User: The target is an RNase NYN domain-containing protein from an Anaerolineae bacterium.

Target sequence: MWRAWRRCVISSPSDKAQASRRSRSFSIVVDGSNVAYEERTAEGKPRLENLYLAMEALHKQYDRVIVIIDAALHHQIDHPQELEDLLQREVVIQAPAETEADYFILETADQLGADVLSNDTFRQYHTHWPWIEDRRIPYMIVDDRFIIYRPAQAHSRMGHGQAQPAGG

Starting nanobody, numbered sequentially: EVQLVESGGGLVQAGESLRLSCAASGSIEDYLLVGWYRQPPGKQREGVAAILGKSTAFYAESVKGRFAISKANAKNTVYLQMNSLRPEDTAVYYCKVTEPGEGYWGQGTQVTVSS

Backbone model:
């Protein structure tokens, strides 16, 4: 999956040039494990519902939403069979087992010119990818509402920079 | 670097009120999404209230109508006014402040509501 995805995103020089221009405007990569753990079930498990809430909220503001999880989430999540179905349908992408999920998330966002949804600041990567300071989109969950704020510097996509709460 | 200091917790009787404060060392207007989480004893942390932008507030259903979140930008402070407190509101309350480059948590303040 990682190698096939990489071929799709970073292919020939002409494809790279076009993908770079197009993808910077419309895409967000979701740190899926970070989101799933933001609010846990009563039993302390990460919530699959958090991923659905994120995707629904982001769909209103982004053309392309890419959800990436680490390998451990499948074993910890509250609805593991449903997560497996999402993985098989490629609605959610698992980072390769031999790759750090944070690196895979940030590399994917870099290649696509995408924003990143996460409450992890990724400080260890700021020197390598300085864009994290501008393109990391934080969020909060209150009850079943997914709340995000996009800074105005992202308005190259359709000129849109307004904050949109997921619900409430 | 922003530092957060929560205060205002304590022991109260059911039905009483408390006001939690979260003082930030930097300008709060730079933090366009701020909020409060709580962790009840033996339970997982949960979101309680958030403010988006100037005044758009969101509340968990369990606290709606009883709690009010606010910002005082001139004081670099976020407040949580908690009215009609119940024993179920007993928790450590944490302030959270987010920005695109950084996110910050406070150390927490204990609220205990006795019946």
């Amino acid at each position: 999956m990682w190698r096939a995805w990489r071929r799709c995103v970073i292919s020939s020089p002409s494809d790279k040039a076009q993908a770079s221009r197009r993808s910077r405007s419309f895409s967000i990569v979701v740190d899926g494990s970070n989101v799933a753990y933001e609010e846990r079930t009563a039993e302390g498990k990460p919530r699959l519902e958090n991923l659905y809430l994120a995707m629904e909220a982001l769909h209103k503001q982004y053309d392309r939403v890419i959800v990436i999880i680490d390998a451990a989430l499948h074993h910890q999540i509250d609805h593991p069979q449903e997560l497996e179905d999402l993985l098989q349908r490629e609605v959610v992408i698992q980072a390769p087992a031999e790759t750090e999920a944070d690196y895979f998330i940030l590399e994917t966002a870099d290649q696509l010119g995408a924003d990143v949804l996460s409450n992890d600041t990724f400080r260890q990567y700021h020197t390598h990818w300085p864009w994290i300071e501008d393109r990391r989109i934080p969020y909060m969950i209150v009850d079943d509402r997914f709340i995000i704020y996009r800074p105005a510097q992202a308005h190259s996509r359709m000129g849109h920079g307004q904050a949109q709460p997921a619900g409430g | 670097e922003v530092q957060l200091v929560e205060s205002g917790g304590g022991l109260v009787q059911a039905g009483e009120s408390l006001r939690l404060s979260c003082a930030a060392s930097g300008s709060i207007e730079d933090y366009l999404l701020v909020g409060w989480y709580r962790q009840p004893p033996g339970k997982q942390r949960e979101g309680v209230a958030a403010i988006l932008g100037k005044s758009t507030a969101f509340y968990a259903e369990s606290v709606k109508g009883r709690f009010a979140i606010s910002k005082a930008n001139a004081k670099n402070t976020v407040y949580l006014q908690m009215n009609s407190l119940r024993p179920e509101d007993t928790a450590v309350y944490y302030c959270k402040v987010t920005e695109p480059g950084e996110g910050y948590w406070g150390q927490g303040t204990q609220v205990t509501v006795s019946s």

All structures and binding effects here come from computation, with nothing measured.

What happens with P to S at position 100 of the binder?

Reply: In CDR3, P100 rests against target P151, and its backbone hydrogen-bonds to target R136. The edit is predicted to diminish binding. The variant has no reliable placement on the target, perhaps because serine gives up the ring that stiffens this loop. The starting design remains the running best.

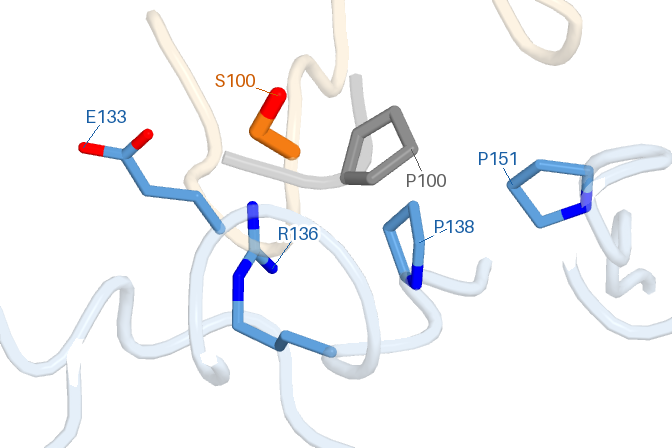
P to S at position 100, overlaid on the earlier pose near target R136 and P151, with the old side chain gray, the new one orange and target residues blue. Only one of the repeated predictions is pictured each time, with dashes for its possible hydrogen bonds; only those that persist from model to model count as bonds in the text.

User: What about L to K at position 33?

Reply: L33, in CDR1, lies against target Y139, M140 and I147. Lysine here is expected to hurt, so it is dropped. No dependable pose emerges, and the likely cost is pushing a charge into a hydrophobic patch.

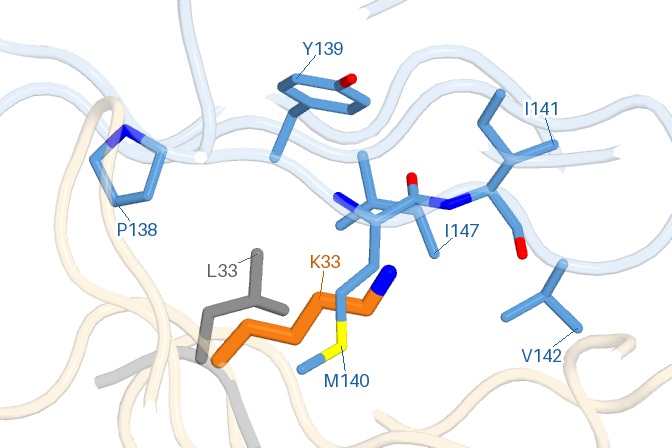
L to K at position 33, overlaid on the earlier pose near target Y139, M140 and I147.

User: And L to I at position 32 with F to G at position 58?

Reply: L32 in CDR1 touches target Y149, while F58 in CDR2 covers target I147. The pair is predicted to diminish binding and is not kept. Its placement is uncertain. Glycine would leave I147 uncovered, a plausible cause, though this step cannot separate the edits.

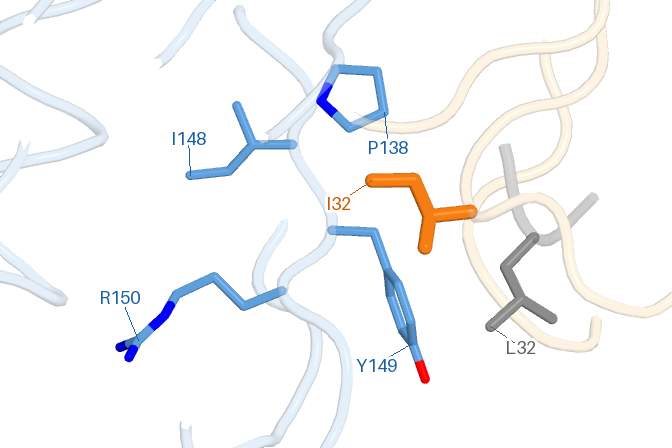
L to I at position 32, overlaid on the earlier pose near target P138 and Y149.

User: The next step combines L to R at position 33 and Y to E at position 104.

Reply: L33 sits on the target's Y139, M140 and I147, whereas Y104 in CDR3 has no consistent contact. Together the edits are expected to hurt, and both are discarded. The complex is too uncertain to read. Arginine may clash with the hydrophobic patch as lysine seems to, but the glutamate could also contribute.

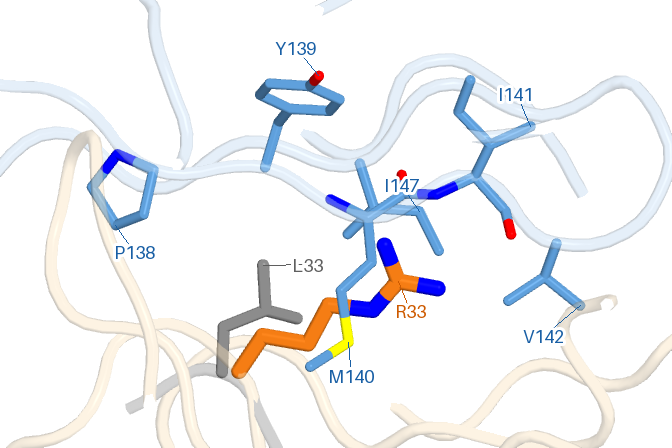
L to R at position 33, overlaid on the earlier pose near target Y139, M140 and I147.

User: How does T to V at position 98 fare?

Reply: T98, in CDR3, leans on target P138. Valine is predicted to diminish binding, so threonine stays. There is no trustworthy pose to inspect. Since the two residues have nearly the same shape, losing the hydroxyl suggests that this site prefers some polarity.

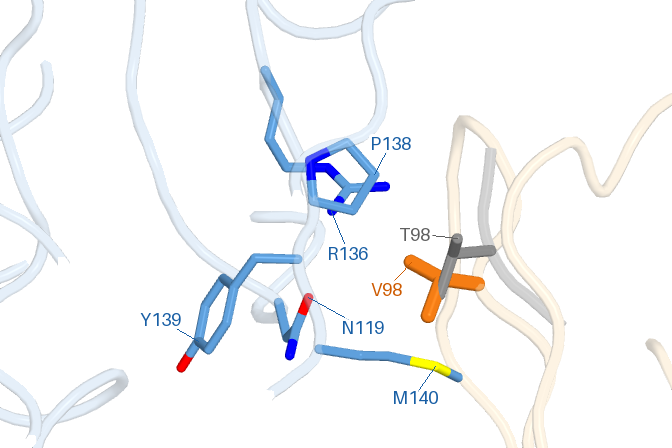
T to V at position 98, with target N119, R136 and P138.

User: What about L to I at position 32 with K to D at position 54?

Reply: L32 contacts target Y149, and K54 in CDR2 has no lasting partner. This combination is expected to help and becomes the running best. I32 keeps the Y149 contact and D54 just grazes that ring, while binder E99 and P100 lose their backbone hydrogen bonds to target R136. These contacts don't explain the gain, and neither edit can claim it alone.

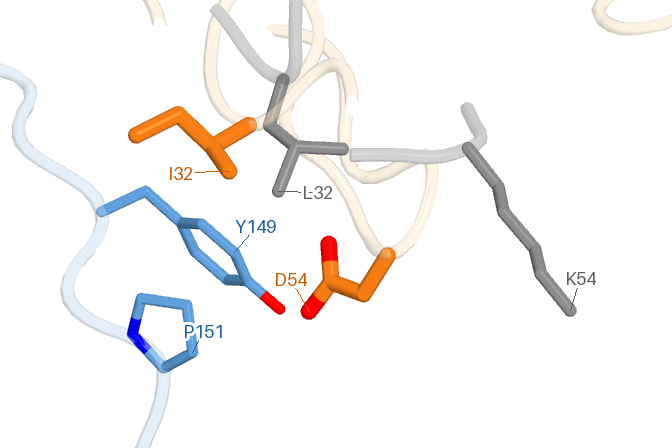
L to I at position 32 and K to D at position 54, with target Y149 and P151.

User: Take G to V at position 35 and Y to W at position 59.

Reply: G35 in CDR1 only brushes target M140, and Y59 in CDR2 makes a backbone hydrogen bond to target R145. The edits are predicted to diminish binding sharply and are left behind. The binder finds no settled position. Valine may need room that glycine leaves free, or tryptophan may disturb the backbone pairing.

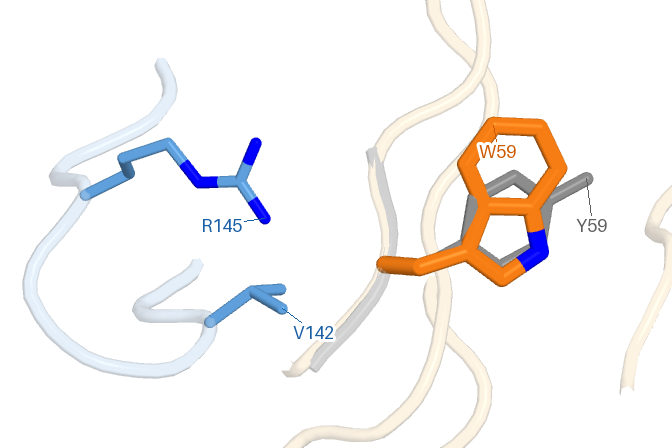
Y to W at position 59, overlaid on the earlier pose near target V142 and R145.

User: What does L to K at position 33 do alongside P to N at position 100?

Reply: In the running best, L33 rests on target Y139 and P100 lightly touches target E133. This step is expected to hurt badly, and neither edit stays. Without a reliable pose the cause is tentative, but it repeats two earlier liabilities: a charge at 33 and removal of the proline.

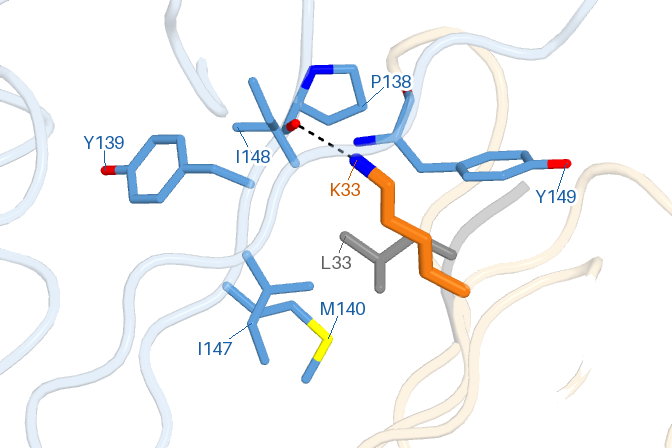
L to K at position 33, with target Y139, M140 and I147.

User: And L to I at position 52?

Reply: L52, in CDR2, spans target I147 and Y149. The swap is predicted to diminish binding, so leucine remains. I52 still meets I147 but loses Y149. Isoleucine branches closer to the backbone, which probably gives it the wrong shape to cover both.

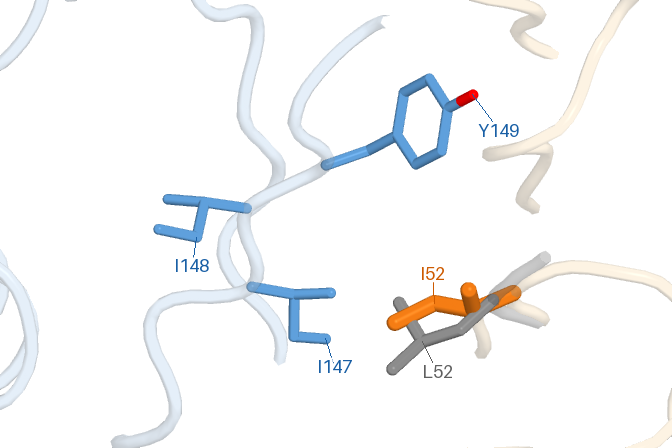
L to I at position 52, with target I147 and Y149.

User: What about L to F at position 33 plus K to H at position 96?

Reply: L33 lies against target Y139, and K96 in CDR3 hydrogen-bonds to target N119. The pair is expected to hurt substantially and is set aside. No clear binding arrangement appears. Phenylalanine may crowd the patch, and histidine may lack lysine's reach, but their effects cannot be told apart.

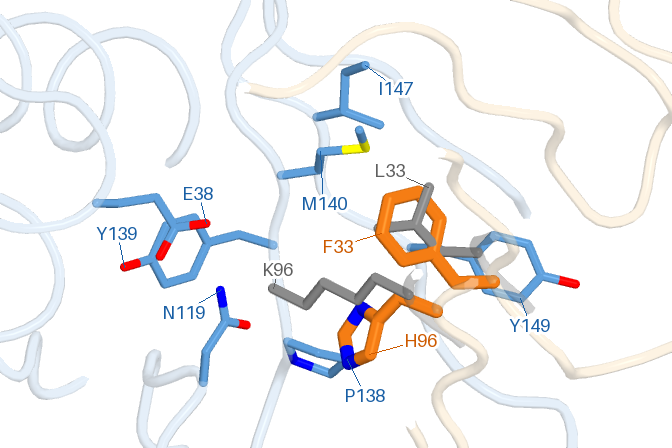
L to F at position 33 and K to H at position 96, with target E38, N119, Y139 and M140.

User: Consider F to L at position 58 with G to P at position 103.

Reply: F58 lies across target R145 and I147, while G103 in CDR3 skims target T121 and R136. These edits are predicted to diminish binding greatly, leaving the running best unchanged. The pose is unreliable. Proline could force a turn that the loop cannot accommodate, and leucine may engage R145 less well than the ring does.

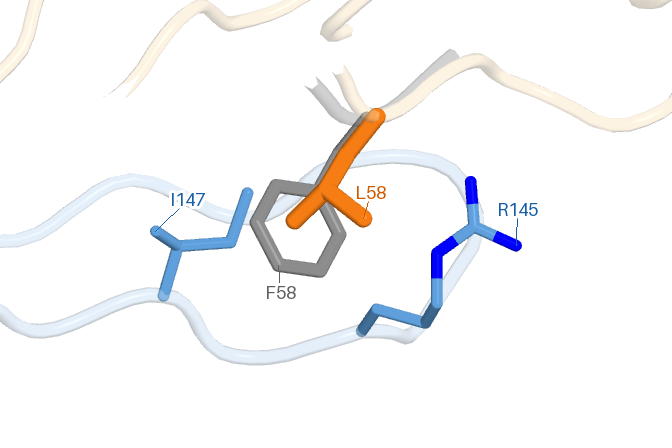
F to L at position 58, with target R145 and I147.

User: What happens with T to Q at position 98?

Reply: T98 sits against target P138. Glutamine is predicted to boost binding strongly, making this the running best. Q98 keeps P138 and adds hydrogen bonds to target N119 and R136, and binder E99 regains its backbone bond to R136. The longer side chain apparently brings an amide within reach of both partners, something neither threonine nor valine offers.

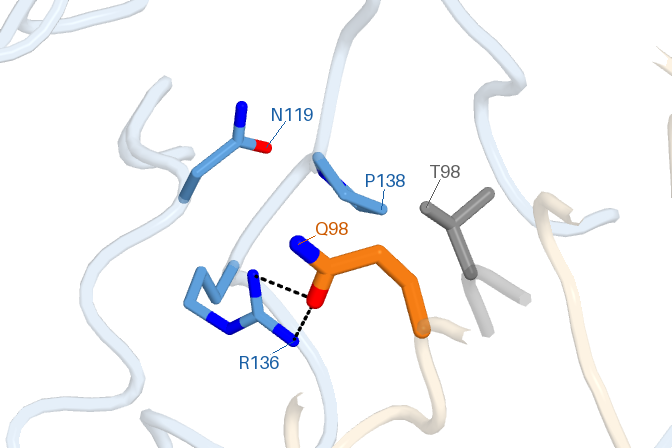
T to Q at position 98, with target N119, R136 and P138.

User: And D to Y at position 54 with Q to E at position 98?

Reply: D54 now rests on target Y149, and Q98 bonds to target N119 and R136 while touching P138. The combination is expected to hurt severely and is not carried forward. Y54 has no stable contact. E98 keeps P138 and forms a salt bridge with R136, but loses N119. Binder K96 also gains a salt bridge to target E38 and contact with M140. The new charge pairs seemingly fail to make up for the losses, possibly because glutamate cannot donate a hydrogen bond as glutamine can, though the tyrosine may be responsible too.

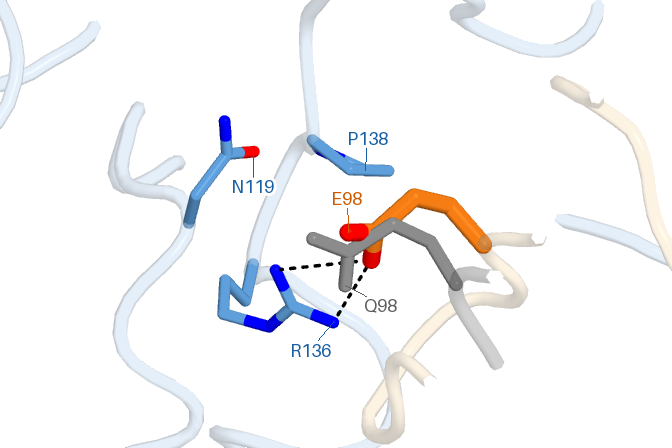
Q to E at position 98, with target N119, R136 and P138.

User: How about F to E at position 58 and E to S at position 99?

Reply: F58 touches target I147, and E99 in CDR3 bonds to target R136 through its backbone. This step is expected to help, and both edits join the running best. E58 keeps I147 and adds a salt bridge to target R145, while S99 preserves the backbone bond. Elsewhere, binder I32 gains target P151, and binder E102 loses its salt bridge to target R123. Pairing with R145, which glycine and leucine cannot do, is a plausible benefit, but serine's share is unknown.

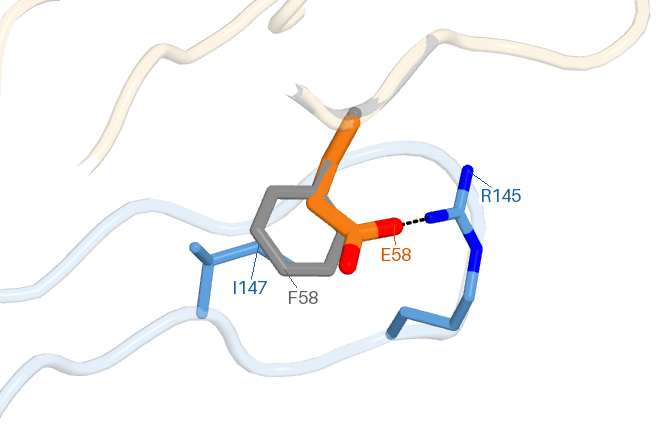
F to E at position 58, with target R145 and I147.

User: What about L to W at position 33 with K to L at position 96?

Reply: L33 contacts target P138 and Y139, and K96 only just reaches target N119. The edits are predicted to diminish binding markedly, so neither is kept. W33 extends its contacts to target M140 and I147, while L96 has no steady partner. In the framework, binder Q44 gains a hydrogen bond to the backbone of target R40, but binder G47 loses its backbone bond to target E39. The bulky ring may shift the binder despite touching more, or losing the lysine may be the cost.

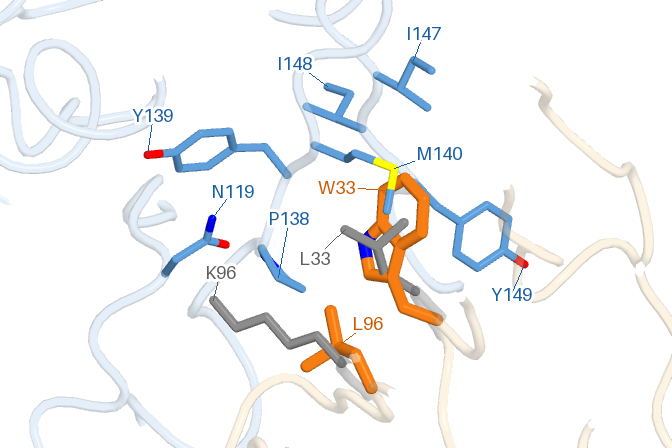
L to W at position 33 and K to L at position 96, with target N119, Y139, M140 and I147.

User: Which design comes out best, and what does this target want?

Reply: The best carries I32, D54, E58, Q98 and S99. It has a confidently modelled interface and is predicted to bind far better than the start.

Its sequence: EVQLVESGGGLVQAGESLRLSCAASGSIEDYILVGWYRQPPGKQREGVAAILGDSTAEYAESVKGRFAISKANAKNTVYLQMNSLRPEDTAVYYCKVQSPGEGYWGQGTQVTVSS

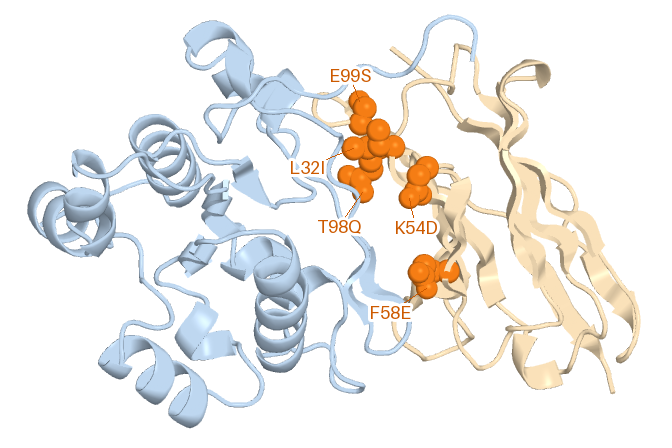
The whole final complex, with the target pale blue, the binder pale orange and side chains that differ from the start as orange spheres.

The predictions favor closely fitting aliphatic side chains over the target's hydrophobic surface: I32 on P138, Y149 and P151, L33 on P138 and Y139, and L52 across I147 and Y149. Around that surface they favor polar partners. The clearest is Q98, a long, neutral amide reaching target N119 and R136. E58 against target R145 and D54 beside target Y149 also appear suitable, though each arrives with another edit.

Backbone hydrogen bonds supply much of the remaining modelled interface, linking binder S99, P100 and E102 to target R136, Y59 to R145, E61 to D143 and G47 to E39. Framework Y37 adds a hydrogen bond to target E38 and contact with M140.

The predictions argue against lysine at 33, isoleucine at 52, valine at 98 and serine at 100. Arginine or aromatic rings at 33, replacing K96, glutamate at 98, valine at 35 and proline at 103 also look risky, although the evidence comes only from paired edits. Extra contacts or salt bridges alone do not ensure stronger predicted binding.